# Reading the interface of a minibinder against VPS28

The target is the N-terminal domain of vacuolar protein sorting-associated protein 28 homolog 2 (VPS28) from Arabidopsis thaliana: MMEVKLWNDKREREMYENFAELFAIIKATEKLEKAYIRDLINPSEYESECQKLIVHFKTLSATLKDTVPNIERFADTYKMDCPAALYRLVTSGLPATVE

The starting minibinder has 73 residues: GAQAMKERLLRELDFFNKPEEIHQKGKKAVEAIHEIYKAKEASGTADTDEIISLFYTEMIKLAKEEFKKYLKQ

In silico complex, binder last:
Amino acid sequence: MMEVKLWNDKREREMYENFAELFAIIKATEKLEKAYIRDLINPSEYESECQKLIVHFKTLSATLKDTVPNIERFADTYKMDCPAALYRLVTSGLPATVE
Amino acid sequence: GAQAMKERLLRELDFFNKPEEIHQKGKKAVEAIHEIYKAKEASGTADTDEIISLFYTEMIKLAKEEFKKYLKQ
């Protein structure tokens, strides 16, 4: 009983750590997109960081495929107002500078 | 240079962080990144892509803290 309870708590923690990572990637991407549109970051700096976020997102979303099959629903669940990030990460898959 | 980069990062930080505790941690992260950039400028190895990457790495860390605090409500 005690070992089974520890397993469930550990698995649950791992899931929420992965959710926290996904939340952070989406939020960071939204802010990066806005920074680029507002000329707060130049195209080279933007493209370099955006590619890193896209790669990180692809790896994480593959890991979470069974628990987060719909990224847009995840964003809605956690009340994330991140339309630019969702377009970039889910629809496009490429930085704005190379589209 | 390094001072202008710090001012850019502080403006981006203001758009990111709403909870005061997390905002203060963001300011501390920007100060640390500023010191790194100054050192790299002095040695001729400054790279703004690297500095932006460090900034977003820290912002991702803070956003993860924000998520976990959100769930504890």

The site is mostly helical. It offers small alanines (A20, A24, A28, A35) and larger nonpolar or aromatic residues (F19, F23, L32, Y78), interspersed with charges such as E21, K27, K31 and E45. A target loop carries L40 and I41. The binder meets this surface mainly through helix 3, helix 1 and the loop after helix 1.

Every structure and effect described here comes from a computational prediction, and none is measured. Each mutant is compared with the parent sequence, the best design so far, and its substitutions are carried forward only where stated.

## K64H

Binder K64, on helix 3, lies against target A20 and E21 and forms a salt bridge with E21. Is predicted binding weaker or stronger with histidine here?

Result: Weaker, in the prediction. H64 keeps the contact with target A20 and hydrogen-bonds to E17 and E21, but the salt bridge is gone. A mostly neutral histidine probably suits this acidic patch less well than a positive lysine.

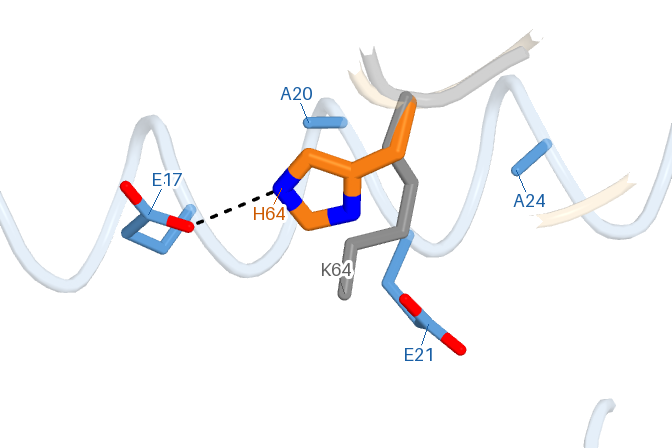
K64H near target E17, A20, E21 and A24, with the old side chain gray, the new one orange and target residues blue. Each close-up shows one of several predicted models, with close polar atoms joined by dashes; the discussion ignores those that don't recur across predictions.

## H34F+Y70M

Binder H34, on helix 2, has no consistent target contact, and Y70, on helix 3, only grazes target K79. Does H34F+Y70M weaken or strengthen the modelled grip?

Result: Neither, the modelled grip is essentially unchanged. F34 stays off the interface, while M70 settles against target F23 and Y78. Added contacts do not always add up to a better design.

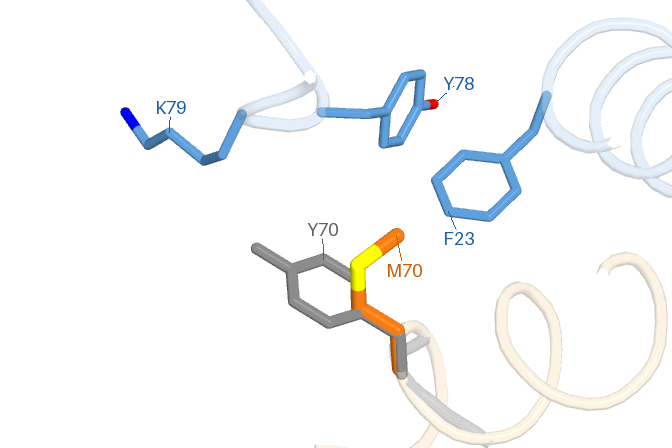
Y70M with target F23, Y78 and K79.

## F15L

On helix 1, binder F15 just brushes target K31 and R38. How does leucine here change predicted binding?

Result: It boosts predicted binding, and F15L enters the parent sequence. L15 nestles against target K34, A35, R38 and L40, and its backbone hydrogen-bonds to K31. Binder R11 and E12 also reach target L40. Lysine and arginine have nonpolar stems beneath their charged tips, and leucine appears to fit well among them.

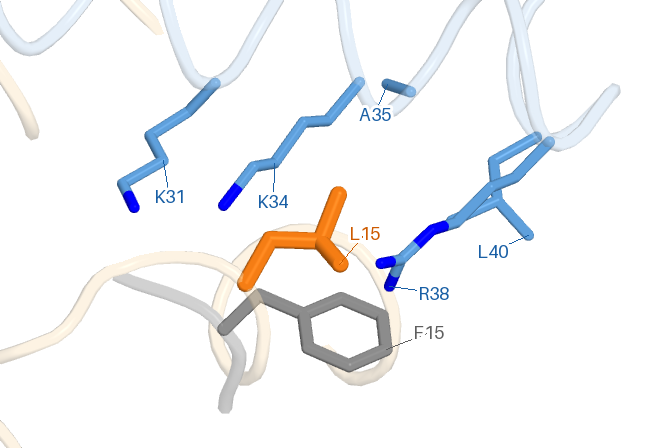
F15L with target K31, K34, A35, R38 and L40.

## A29V

Binder A29 sits on helix 2, without a lasting target partner. Does valine here disrupt the predicted association?

Result: Yes, the predicted association suffers. V29 has no partner either, but binder R8 loses its hydrogen bond to the target L40 backbone, and binder K68 its salt bridge to target E17. The bulkier, branched valine may shift how the binder's own helices fit together.

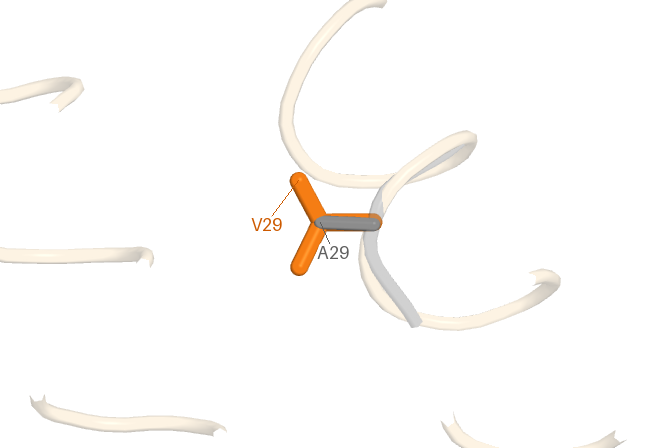
A29V, with no target residue close enough to draw.

## Y56F

Binder Y56, on helix 3, rests on target L32 and E49. When phenylalanine replaces it, removing the hydroxyl, does predicted binding go down?

Result: Yes, it is predicted to go down. F56 keeps both contacts and adds target A28, while binder E12 and E66 lose touch with target A35 and F23, respectively. The hydroxyl may suit the polar surroundings of target E49, though no hydrogen bond appears to confirm this.

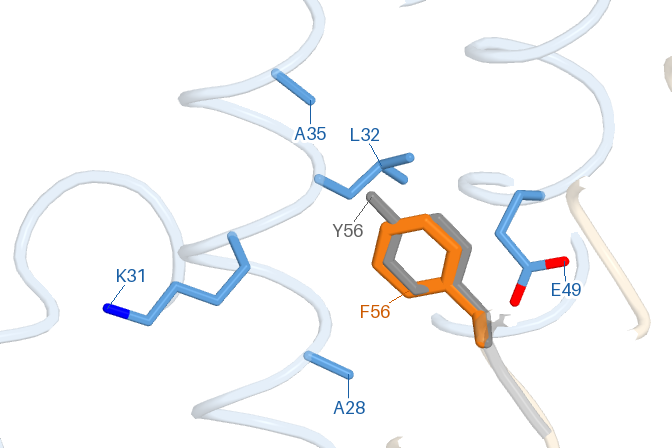
Y56F with target A28, K31, L32, A35 and E49.

## R11M

Binder R11, on helix 1, leans on target L40. Is predicted binding enhanced by methionine here?

Result: No, it is essentially unaltered in the model. M11 touches the same leucine, which suggests that a long nonpolar stem is enough for this contact and the charge is dispensable.

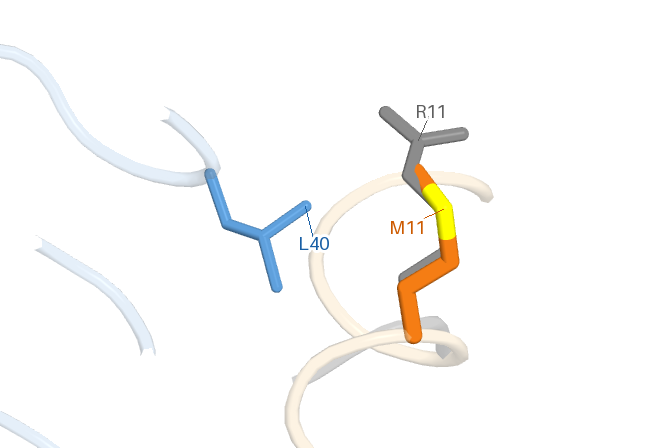
R11M beside target L40.

## Y56F+I60K

On helix 3, binder Y56 touches target L32 and E49, and binder I60 covers target A24 and A28. Is modelled binding weaker or stronger with Y56F+I60K?

Result: Weaker, as modelled. Both positions keep their partners, with F56 adding target A28 and K60 adding target L53. The lysine finds no salt bridge among these nonpolar residues, which could be costly. However, Y56F already does worse alone, so the effect of I60K remains uncertain.

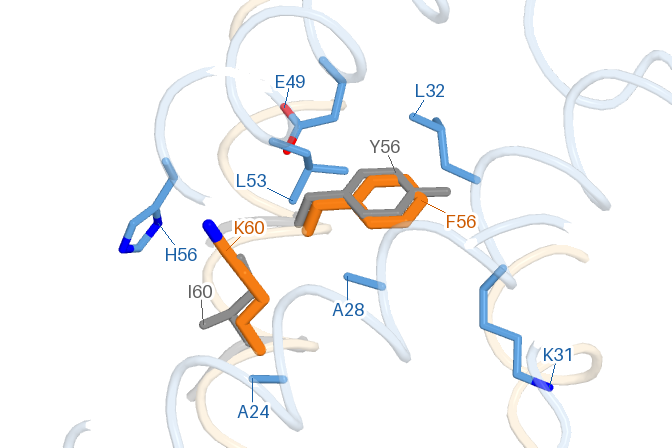
Y56F+I60K with target A24, A28, L32, E49 and L53.

## F67L

Binder F67, on helix 3, sits among target F19, A20, F23 and Y78. Does leucine here weaken or strengthen the predicted grip?

Result: It greatly weakens the predicted grip. L67 still meets target A20, F23 and Y78 but no longer reaches F19, and binder E66 slips off target F23. Leucine is hydrophobic too, but probably lacks the reach and flat face that this aromatic cluster favors.

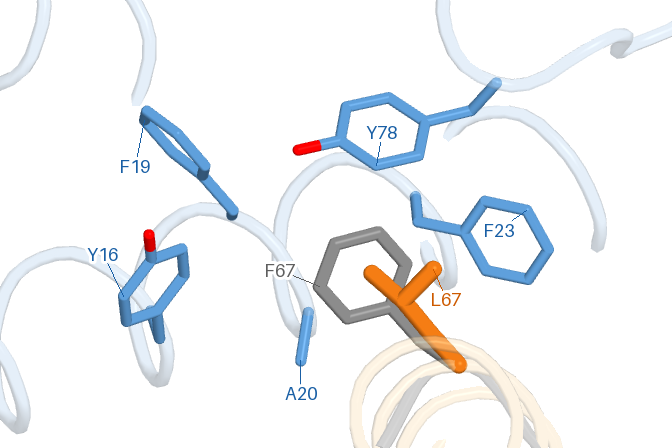
F67L with target Y16, F19, A20, F23 and Y78.

## K64L+F67W

On helix 3, binder K64 pairs with target E21, while binder F67 occupies the cluster around target F23. Is association expected to be disrupted by K64L+F67W?

Result: Yes, the predicted association is severely disrupted. The binder cannot be placed reliably, so no new contacts can be assigned. Removing a salt bridge while enlarging a nearby ring may be too much for this region, but the two effects cannot be separated here.

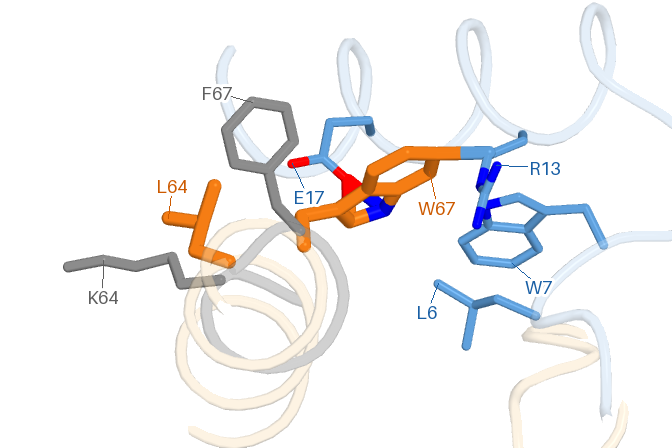
K64L+F67W, with the old binder overlaid on the new pose and target L6, W7, R13 and E17 drawn.

## L15Y+K68Y

Binder L15, on helix 1, contacts target K31, K34, A35, R38 and L40. Binder K68, on helix 3, forms a salt bridge with target E17. How does tyrosine at both positions change predicted binding?

Result: It leaves predicted binding about as it is. Y15 keeps the backbone hydrogen bond to target K31 and touches R38 and L40, but gives up K34 and A35. Y68 trades its salt bridge for contact with target M2 and A20. Both substitutions may be tolerated, or their effects may cancel.

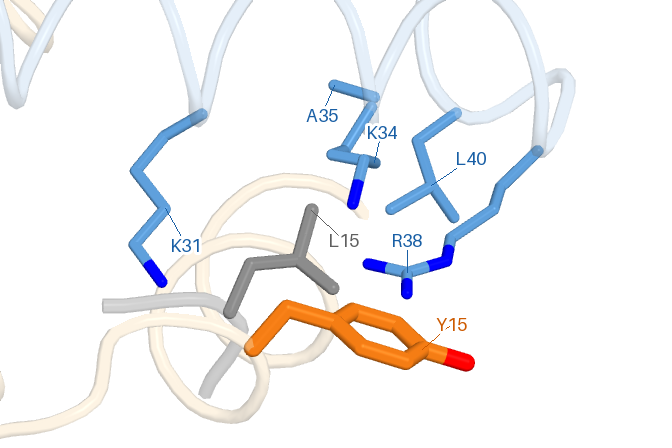
L15Y with target K31, K34, A35, R38 and L40.

## Y70T

In the current parent sequence, Y70 on helix 3 lies against target Y78. With the smaller threonine here, does computed binding go down?

Result: No, computed binding stays level. T70 makes no lasting target contact, so the ring seems dispensable at this position.

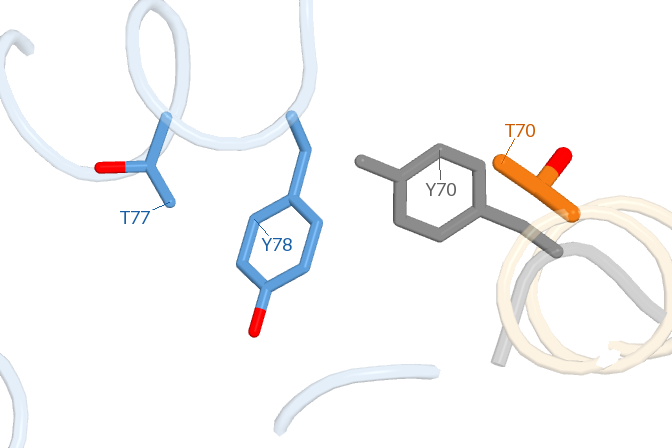
Y70T with target T77 and Y78.

## L15W+K72Y

Binder L15, on helix 1, fits against target K34, A35, R38 and L40, whereas K72, at the end of binder helix 3, has no regular partner. Is predicted binding enhanced by L15W+K72Y?

Result: No, it is predicted to diminish. W15 keeps the backbone hydrogen bond to target K31 but now lies on A28 and K31, and binder R11 and E12 let go of target L40. Y72 reaches target Y16. Tryptophan may be too large for leucine's niche, although neither substitution is tested alone.

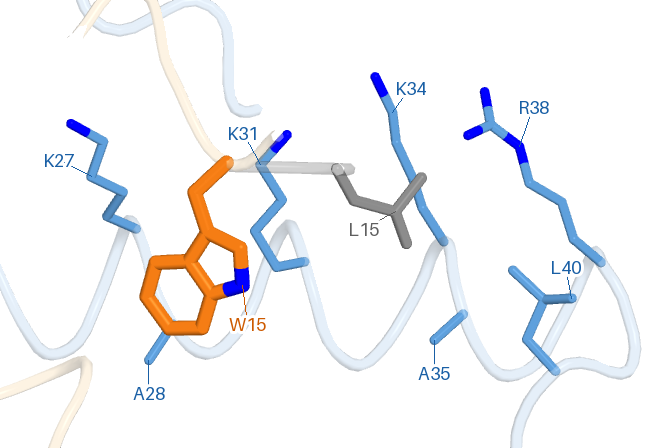
L15W with target A28, K31, K34, A35, R38 and L40.

## N17E

In the binder's loop, N17 makes a backbone hydrogen bond to target K27. Is predicted binding weaker or stronger with glutamate here?

Result: Neither, according to the prediction. The new glutamate keeps that bond and forms no salt bridge with the lysine. Because the contact runs through the backbone, the side chain probably matters little.

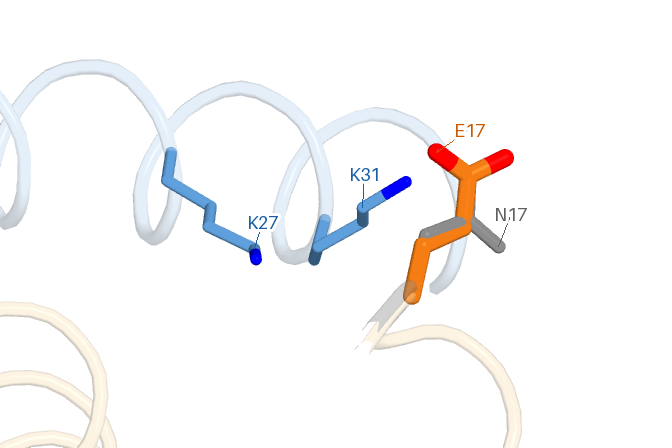
N17E with target K27 and K31.

## F16Y

Binder F16, in the same loop, rests against target A28 and K31. Does tyrosine here weaken or strengthen the expected grip?

Result: Neither, the expected grip is much the same. The new ring touches target K27 and K31, and the backbone hydrogen bond to K31 passes from binder L15 to binder E12. The region seems able to rearrange around the added hydroxyl.

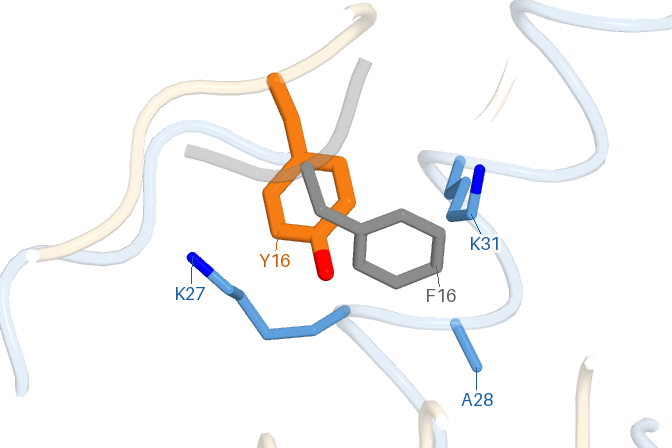
F16Y with target K27, A28 and K31.

## K69Q

Binder K69 is on helix 3 but does not consistently meet the target. How does neutral glutamine here change predicted binding?

Result: It boosts predicted binding, and K69Q joins F15L in the parent sequence. Q69 also stays off the target. Farther along the helix, binder T48 gains contact with target E45, and binder D49 hydrogen-bonds to target S44 and the E45 backbone. The same contacts appear with R11M without benefit, so they do not explain this gain.

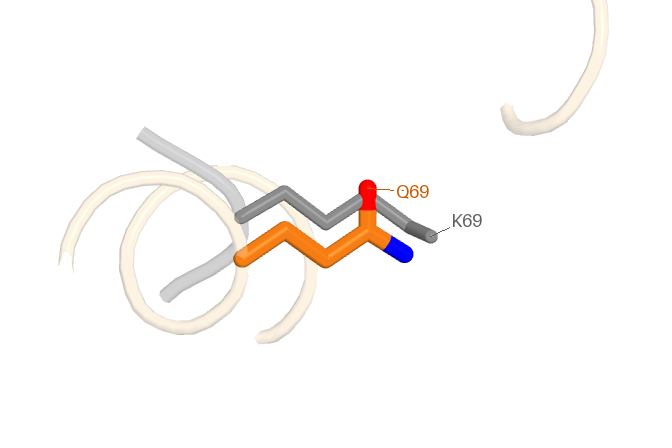
K69Q, with no target residue near enough to show.

## Y56I+K68Y

On helix 3, binder Y56 touches target L32 and E49, while binder K68 pairs with target E17 and touches A20. Does Y56I+K68Y disrupt the modelled association?

Result: Yes, the modelled association is badly disrupted. I56 retains only target E49, Y68 meets target W7 and A20 without the salt bridge, and binder T48 loses its hydrogen bond to target E45. Since K68Y is tolerated alongside L15Y, losing the ring at 56 is the likelier cause, though this pair cannot prove it.

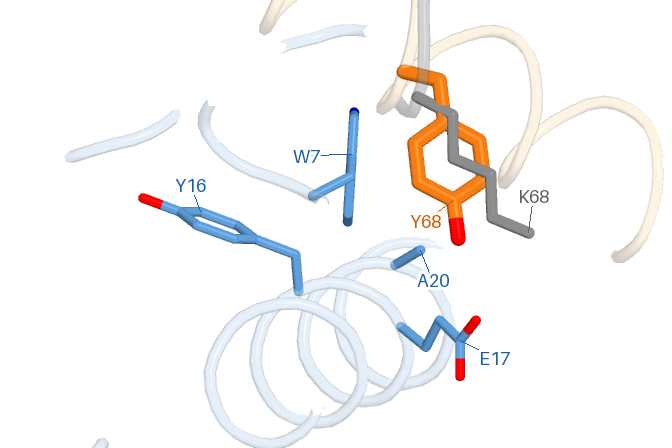
K68Y with target W7, Y16, E17 and A20.

## F67W

Binder F67, on helix 3, still contacts target F19, A20, F23 and Y78. With tryptophan here as the only substitution, does predicted binding go down?

Result: Yes, predicted binding goes down. W67 keeps all those partners and adds target Y16, but binder D49 loses its hydrogen bonds to target S44 and E45. The larger ring may nudge the helix out of its preferred position. Together with F67L, this suggests a close fit for phenylalanine.

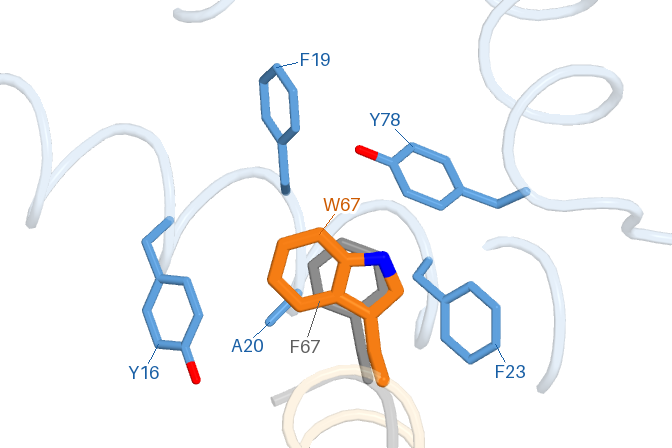
F67W with target Y16, F19, A20, F23 and Y78.

## E12L+D49V

Binder E12, on helix 1, touches target A35 and L40. Binder D49, on helix 3, hydrogen-bonds to target S44 and the backbone of E45. Is predicted binding enhanced by E12L+D49V?

Result: Yes, predicted binding is enhanced, and both substitutions enter the parent sequence. L12 lies against target L40 and I41, and V49 against target S44 and E45. Leucine plausibly suits the nonpolar loop, while valine removes a negative charge beside a target glutamate. Either or both could account for the gain.

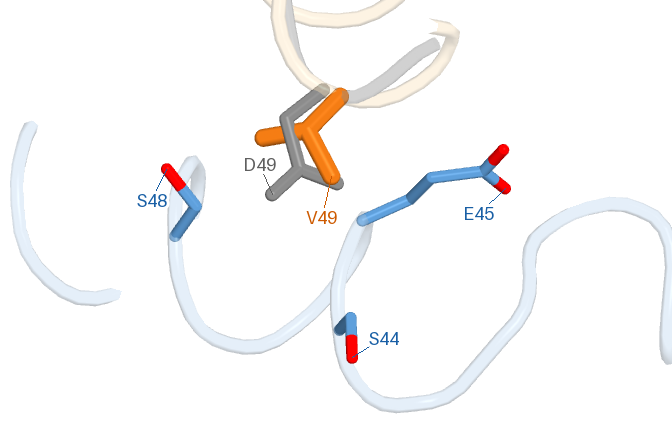
D49V with target S44, E45 and S48.

## I60L

Binder I60, on helix 3, covers target A24 and A28. Is computed binding weaker or stronger with its isomer, leucine?

Result: Neither, computed binding is about the same. L60 keeps both alanines and also reaches target I25 and L53. Either side chain appears to cover this nonpolar patch adequately, and the parent sequence retains I60.

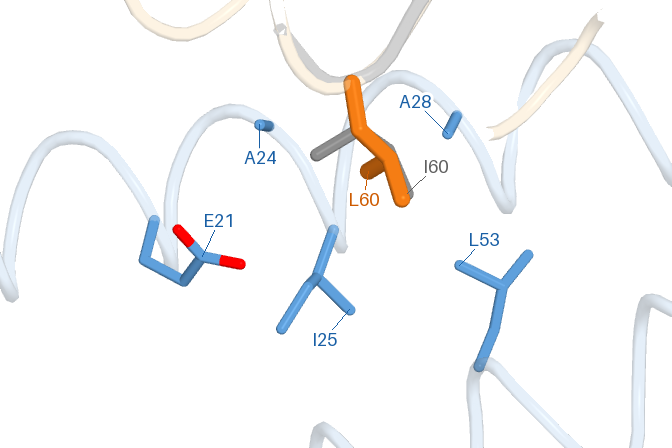
I60L with target E21, A24, I25, A28 and L53.

## E12L+F15L+D49V+K69Q

The best design overall carries these four substitutions. It is predicted to bind far better than the starting design, and its interface is modelled with confidence.

Its sequence is: GAQAMKERLLRLLDLFNKPEEIHQKGKKAVEAIHEIYKAKEASGTADTVEIISLFYTEMIKLAKEEFKQYLKQ

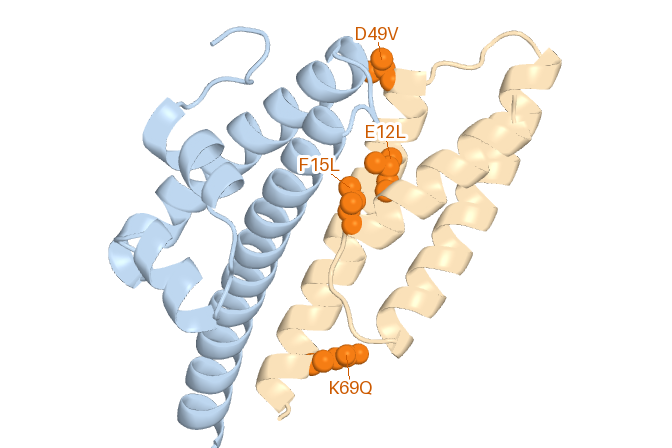
The whole complex, with the target pale blue, the binder pale orange and the side chains changed by E12L+F15L+D49V+K69Q as orange spheres.

## What this target wants from a binder

The predictions favor a helix that lays nonpolar side chains along the site. Binder position 67 does best with phenylalanine among target F19, F23 and Y78, and position 56 with tyrosine against target L32 and E49. Between them, position 60 accepts isoleucine or leucine over the target's alanines. At the margin, lysine is favored over histidine at binder position 64, opposite target E21. The best design also retains salt bridges from binder R8, E66 and K68 to target E45, K27 and E17, respectively.

Near the target's L40 loop, the predictions favor leucine at binder position 15, along with the combination of leucine at 12 and valine at 49 in place of acidic residues. Binder positions 11, 16, 17 and 70 tolerate the substitutions tried.

The predictions argue against shrinking or enlarging binder F67 and against removing the hydroxyl of Y56. Isoleucine at 56, lysine at 60 and tryptophan at 15 are suspect, though each appears only in a pair. Binder positions off the interface deserve attention too, since the predictions prefer alanine to valine at 29 and glutamine to lysine at 69.